The target is a UPF0175 family protein from Bacteroidota.

Target sequence: MSVIITDDILRLANMSEPEFKLELGIFLYSRKILTLGKASEFVGIPKLIFQQALAKREIFVSYDQEEFDQDLAEIKAKYGKS

Starting minibinder sequence: MSLEEQIDSLYDQLRAELRTHLALAARFKELQEQAAREGGEIARMAEAQERLVNRAFPKIVELQLRLVETYIALAKAQQ

The predicted pose of the binder on its target:
């Protein structure tokens, strides 16, 4: 079963579809329903961009050494091929 | 400063910012646990500490984005 958000609702909320999806992803993350990775995947944007959106809204992000090391390794693996 | 040197500098800055973030987050966790037991004034201290953590985290994200940009620039310079 899926949920449909009509154009009428988006117009009343003064939101585009991507904006609504971002807010929903942020809500699901902040309620600990989705992990950071799952929430960014749901929204369809890079993890770093999703984290930036959370930071802009001053939403607390749990972030430790292990996640940091993984993020840096991923950046190097994806962009540091030279 | 070369692109390669900029990358090395960004790694140093990222490690320093993580140390700052972890220290702030540890203090926040202590206050949050204390507030759960004592409430009141400690809860306000925990809220203030949370704002410090939330202000520190964006610096890490910004530096990671800059690291990505610098890697991309390096790859283009080598073509």
């Amino acid at each position: 079963m899926s949920v449909i958000i009509t154009d009428d609702i988006l117009r009343l909320a003064n939101m585009s579809e991507p904006e609504f999806k971002l807010e929903l992803g942020i809500f699901l993350y902040s309620r600990k329903i989705l992990t950071l990775g799952k929430a960014s995947e749901f929204v369809g944007i890079p993890k770093l961009i999703f984290q930036q959106a959370l930071a802009k809204r001053e939403i607390f992000v749990s972030y430790d050494q292990e996640e940091f090391d993984q993020d840096l390794a991923e950046i190097k693996a994806k962009y540091g091929k030279s | 400063m070369s692109l390669e040197e900029q990358i090395d500098s960004l790694y140093d800055q990222l490690r320093a910012e993580l140390r700052t973030h972890l220290a702030l987050a540890a203090r926040f966790k202590e206050l949050q646990e204390q507030a759960a037991r004592e409430g009141g004034e400690i809860a306000r201290m925990a809220e203030a500490q949370e704002r410090l953590v939330n202000r520190a985290f964006p610096k890490i994200v910004e530096l990671q984005l800059r690291l990505v940009e610098t890697y991309i620039a390096l790859a283009k310079a080598q073509q």

Every structure and effect reported here is computed rather than measured, resting on a model's prediction of the interface.

In the first step, our model estimates that the binder replacements Leu14→Ala and Leu67→Pro greatly diminish binding. Ala14, in the first helix, still reaches the target's Phe68, but Pro67, in the second, gives up leucine's packing on the target's Ile75. The binder's Gln64 and Tyr71 also leave that residue. Proline probably disturbs the helix, although the smaller side chain at 14 may contribute. The starting design remains the incumbent, the best so far and the basis for subsequent steps.

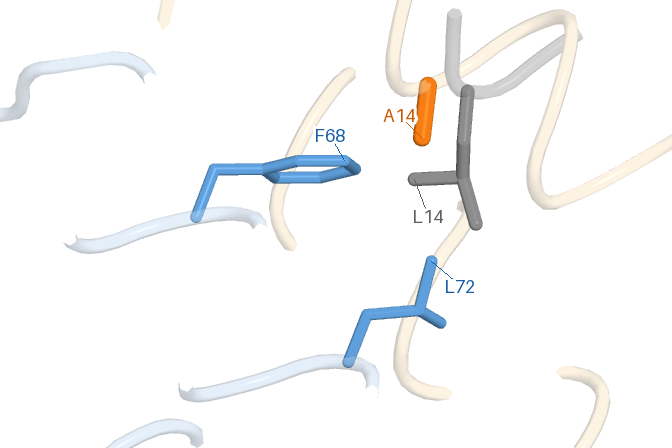
Leu14→Ala beside target Phe68 and Leu72, with the old side chain gray, the new one orange and target residues blue. Throughout, dashed lines are the polar contacts of just the one model drawn; only those that persist from model to model count as bonds in the text.

Carrying Phe28→Met and Gln64→Glu, the binder probably binds much as the incumbent does, and neither replacement is kept. Methionine takes over the packing on the target's Phe60. Glu64 preserves glutamine's contacts with the target's Leu48 and Ile75 and its hydrogen bond to Tyr63. It also brings a negative charge close to the target's Asp71, with no evident net penalty.

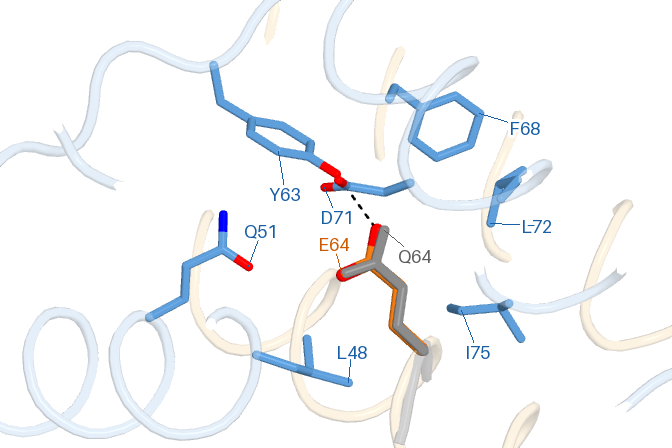
Gln64→Glu among target Leu48, Tyr63, Asp71 and Ile75.

Checked in silico, Val53→Met with Tyr71→Ala looks like a major downgrade. Position 53 meets the target's Phe60 with either side chain. Tyr71, however, lies across the target's Ile75, Lys76, Tyr79 and Gly80, of which alanine reaches only Tyr79. Losing this broad aromatic surface is the likelier cause, and the pair is discarded.

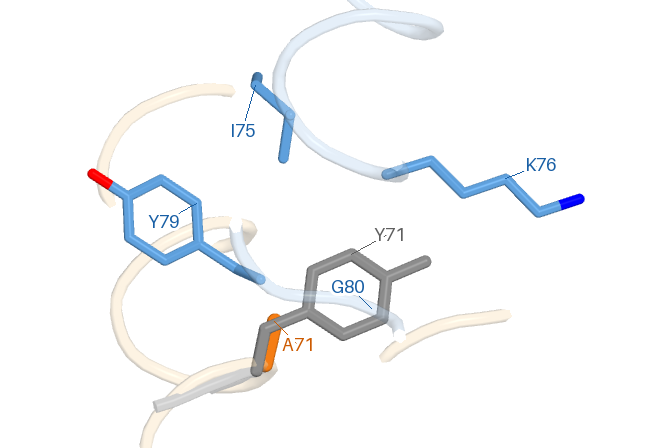
Tyr71→Ala opposite target Ile75, Lys76, Tyr79 and Gly80.

With the incumbent as the baseline, Tyr11→Phe and Leu65→Ile leave predicted affinity about level. Phe11 rests on the target's Leu72 as tyrosine does, suggesting that the hydroxyl is dispensable, and Ile65 maintains the hydrophobic contact with the target's Leu48. Neither conservative replacement is carried forward.

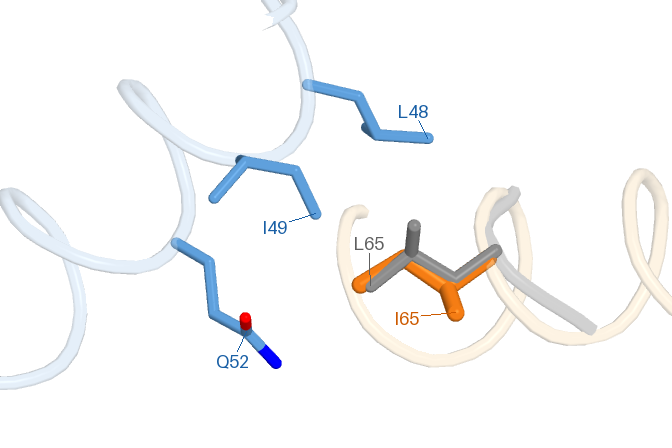
Leu65→Ile near target Leu48, Ile49 and Gln52.

Carrying Arg15→Lys and Leu65→Lys, the binder is predicted to bind like the incumbent, which stays in place. Either basic residue at 15 only grazes the target's Phe68. Lys65 trades leucine's packing on the target's Leu48 for glancing contact with Leu48 and Gln52, so this hydrophobic contact appears to matter little.

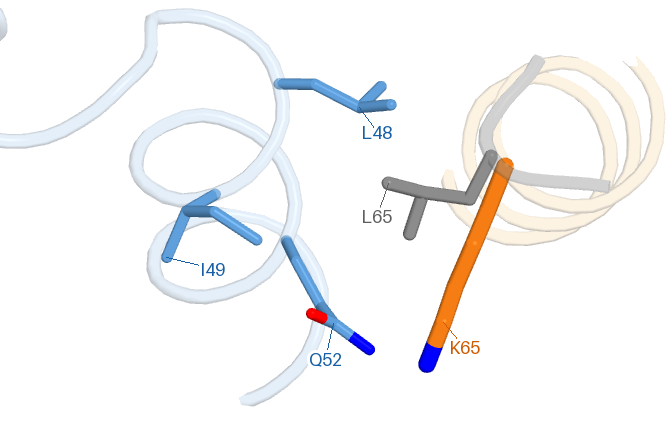
Leu65→Lys near target Leu48, Ile49 and Gln52.

Our model estimates that Leu18→Phe and Ile72→Val leave binding essentially unchanged. Leu18 sits against the target's Tyr63, Gln65 and Phe68, and the larger ring extends that contact to Asp64. Val72, though shorter than isoleucine, still meets the target's Tyr79. Extra hydrophobic bulk at 18 brings no apparent reward in this pairing, which is set aside.

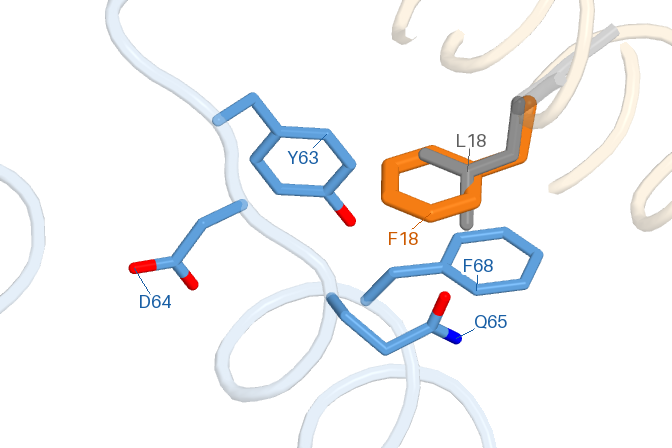
Leu18→Phe beside target Tyr63, Asp64, Gln65 and Phe68.

With Tyr11→His and Leu14→Lys, the design is probably a far weaker binder than the incumbent and is dropped. The original residues cover the target's Leu72 and Phe68, respectively, but the variant cannot be placed reliably, so its contacts are unknown. Burying a lysine charge against Phe68 would plausibly be costly, although the histidine's share cannot be separated.

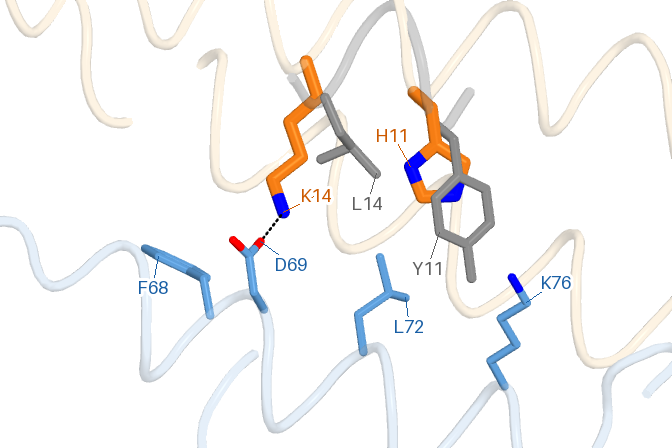
Tyr11→His and Leu14→Lys with target Phe68, Asp69, Leu72 and Lys76.

In silico, the combination of His21→Tyr and Phe57→Leu looks like a downgrade and is not retained. His21 hydrogen-bonds to the backbone of the target's Tyr63, whereas Tyr21 bonds to the backbone of Val61 and packs against Tyr63. Leu57 keeps the target's Val61 and Tyr63 but loses Gln51, and the binder's Phe28 comes away from the target's Phe60. Since position 21 remains well engaged, the missing ring at 57 is the more plausible liability.

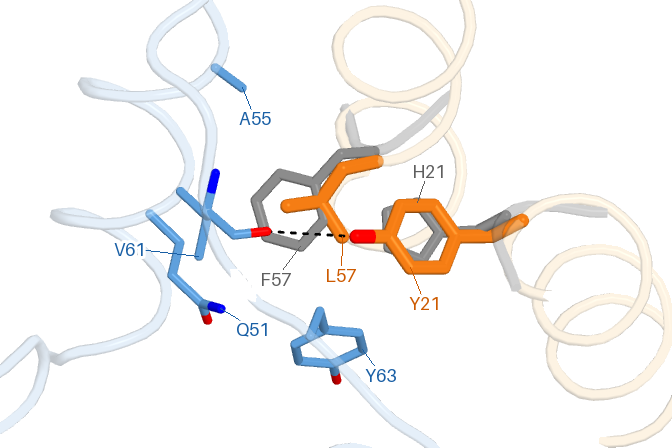
His21→Tyr and Phe57→Leu with target Gln51, Ala55, Val61 and Tyr63.

Relative to the incumbent, Phe57→Lys and Ala75→Leu sharply lower predicted affinity, and both are discarded. Phe57 nestles among the target's Gln51, Val61 and Tyr63, while Ala75 merely brushes the target's Ser82. No dependable binding arrangement emerges for the variant. A charge in the largely nonpolar site around 57 is the natural suspect, though added bulk at 75 is not excluded.

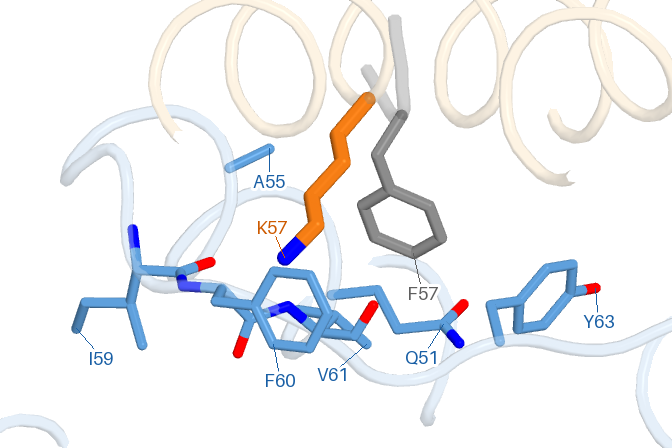
Phe57→Lys, laid onto the earlier design's pose, with target Gln51, Phe60, Val61 and Tyr63.

Carrying Tyr11→Phe and Glu50→Thr, the binder is expected to bind about as well as the incumbent. Phe11 again covers the target's Leu72. Thr50 settles against the target's Phe60, which glutamate scarcely reaches, and the binder's His21 adds packing with the target's Tyr63. These extra contacts yield no discernible benefit, and the incumbent stands.

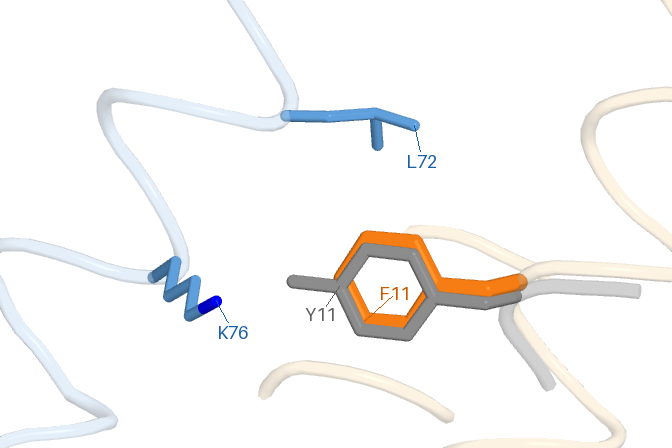
Tyr11→Phe beside target Leu72 and Lys76.

Our model estimates that Leu18→Glu and Leu65→Lys diminish binding, so the pair is rejected. Lys65 again makes only light contact with the target's Leu48 and Gln52, and its earlier tolerance directs suspicion to position 18. Glu18 keeps the target's Phe68 but loses Tyr63 and Gln65, and its carboxylate approaches Asp69, where repulsion is likely. The binder's His21 also loses its hydrogen bond to the target backbone.

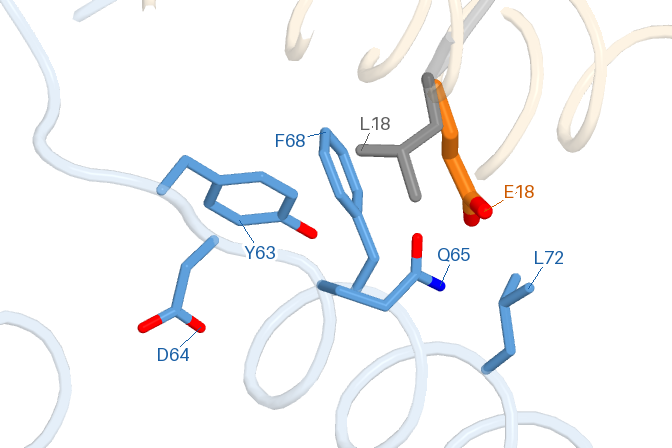
Leu18→Glu near target Tyr63, Gln65, Phe68 and Leu72.

Bearing Leu22→Arg and Gln78→Glu, the design is probably neither stronger nor weaker than the incumbent and is not adopted. Arg22 exchanges packing on the target's Asp64 for a hydrogen bond to Gln65, while Glu78 forfeits glutamine's bond to the target's Ser82. Elsewhere, the binder's Arg55 forms a salt bridge with the target's Glu58, and the His21 bond disappears. These polar changes may offset one another or simply count for little.

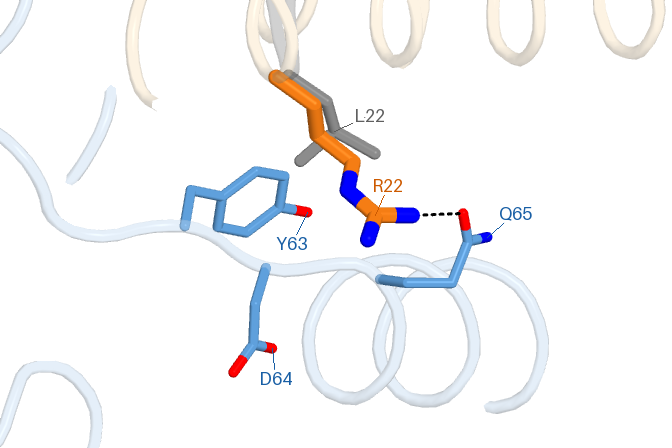
Leu22→Arg beside target Tyr63, Asp64 and Gln65.

Checked in silico, Tyr11→Asn with Val53→Ala looks like a wash, leaving the incumbent unchanged. Asn11 largely withdraws from the target's Leu72. Ala53 still meets the target's Phe60, now joined by the binder's Ala25, while His21 loses its bond to the target backbone. Tolerance of a small polar residue at 11 suggests that Lys14 was the main problem in the earlier pairing with His11.

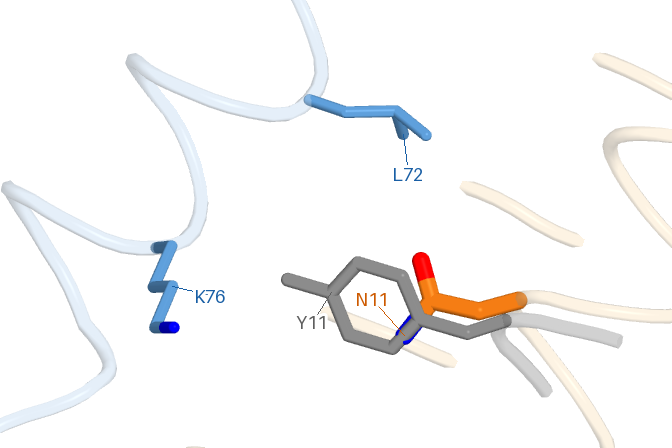
Tyr11→Asn beside target Leu72 and Lys76.

Against the incumbent, Arg15→Phe and Ala75→Gly keep predicted affinity near baseline, and neither is retained. Phe15 turns a marginal contact into packing on the target's Phe68 and Leu72, but the binder's Leu18 loses the target's Tyr63. Gly75 relinquishes a faint contact with the target's Ser82. Any benefit of the ring may be offset by these losses or by glycine's poor helix propensity.

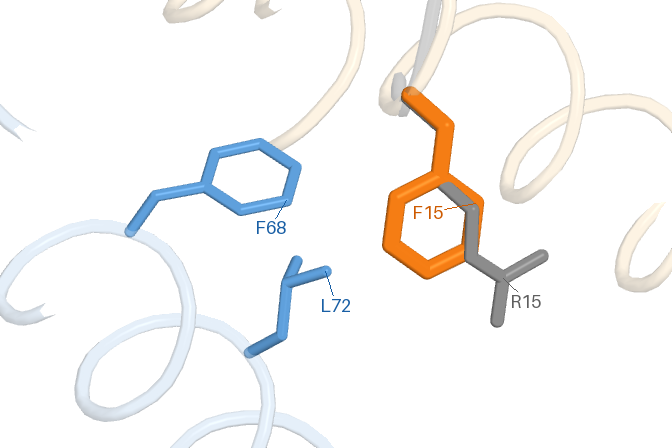
Arg15→Phe against target Phe68 and Leu72.

Carrying Leu18→Gln and Gln64→Lys, the binder is predicted to bind better than the incumbent and takes its place. Gln18 packs less widely than leucine but retains the target's Phe68 and hydrogen-bonds to the backbone of Tyr63. The binder's His21 gives up that bond and packs on the same tyrosine instead. Lys64 preserves glutamine's contacts with the target's Leu48, Tyr63 and Ile75, adding packing on Leu72, a hydrogen bond to Gln51 and a salt bridge with Asp71. Lysine seems well suited here, with a hydrocarbon stem for the nonpolar residues and a charged tip for the polar ones. Either replacement may contribute to the gain.

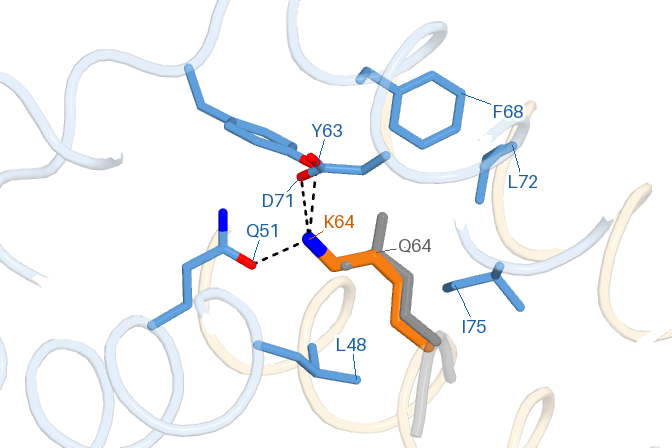
Gln64→Lys among target Leu48, Gln51, Tyr63, Asp71, Leu72 and Ile75.

Our model estimates that His21→Tyr and Pro58→Ala, made on this new incumbent, boost binding, and both are carried forward. Tyr21 keeps histidine's packing on the target's Tyr63 and adds hydrogen bonds to the backbone of Val61 and Tyr63 in that loop. Ala58 has less contact with the target's Ala55 than proline does, but may steady the binder's second helix. Credit cannot be divided between them, although Tyr21's presence here strengthens the inference that Leu57 caused the earlier decline.

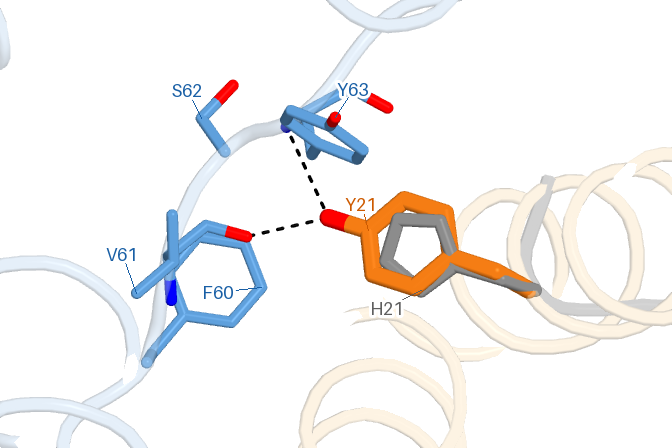
His21→Tyr alongside target Phe60, Val61, Ser62 and Tyr63.

With Ala58→Pro and Lys64→Gly, the design is probably a much weaker binder than the incumbent, and it is rejected. Pro58 restores packing on the target's Ala55. Gly64 only skims the target's Leu48 and Ile75, losing the packing on Leu72, the hydrogen bonds to Gln51 and Tyr63, and the salt bridge with Asp71. The binder's Leu14 also loses its packing and Gln18 its hydrogen bond. Because earlier incumbents accommodate Pro58, the emptied site at 64 probably explains most of the drop.

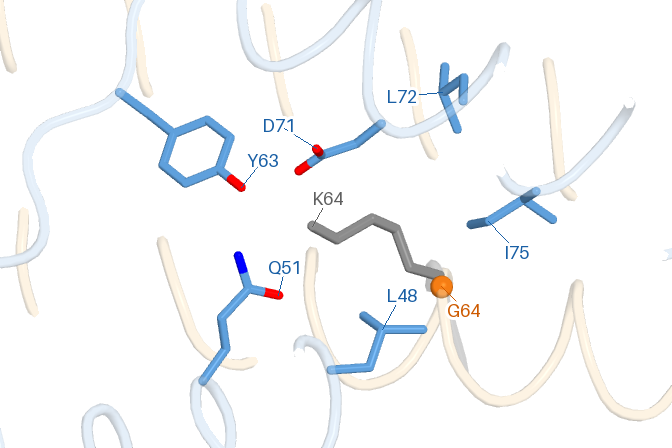
Lys64→Gly among target Leu48, Gln51, Tyr63, Asp71, Leu72 and Ile75.

The best design overall therefore carries Leu18→Gln, His21→Tyr, Pro58→Ala and Gln64→Lys. It has a confidently modelled interface and is predicted to bind far better than the starting design.

Its sequence is: MSLEEQIDSLYDQLRAEQRTYLALAARFKELQEQAAREGGEIARMAEAQERLVNRAFAKIVELKLRLVETYIALAKAQQ

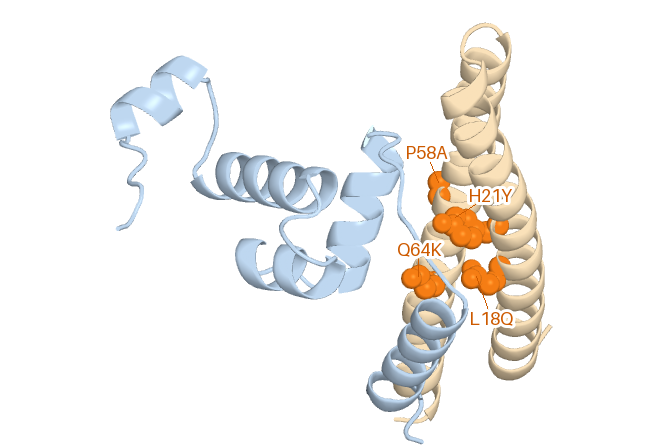
The whole final complex, with the target pale blue, the binder pale orange and side chains that differ from the start as orange spheres.

Taken together, the predictions favor a hydrophobic framework supplemented by well-placed polar groups, with the caveat that every replacement was assessed in a pair. On the binder's second helix, they favor an aromatic ring at 57 against the target's Val61 and Tyr63, and another at 71 across the target's Ile75, Tyr79 and Gly80. Between them, position 64 appears best served by a long, positively charged side chain that passes the target's Leu48 and Ile75 to reach Asp71. Helix-forming residues are preferred at binder positions 58 and 67.

On the first helix, the predictions favor leucine at 14 against the target's Phe68, with uncharged hydrogen-bonding residues, Gln18 and Tyr21, engaging the target backbone at Val61 and Tyr63. Binder positions 11, 15, 22 and 65 appear permissive, and added packing at 15 or 50 shows no clear return. The predictions argue against lysine at 14 or 57, an acid at 18, proline at 67, and smaller side chains at 57, 64 or 71.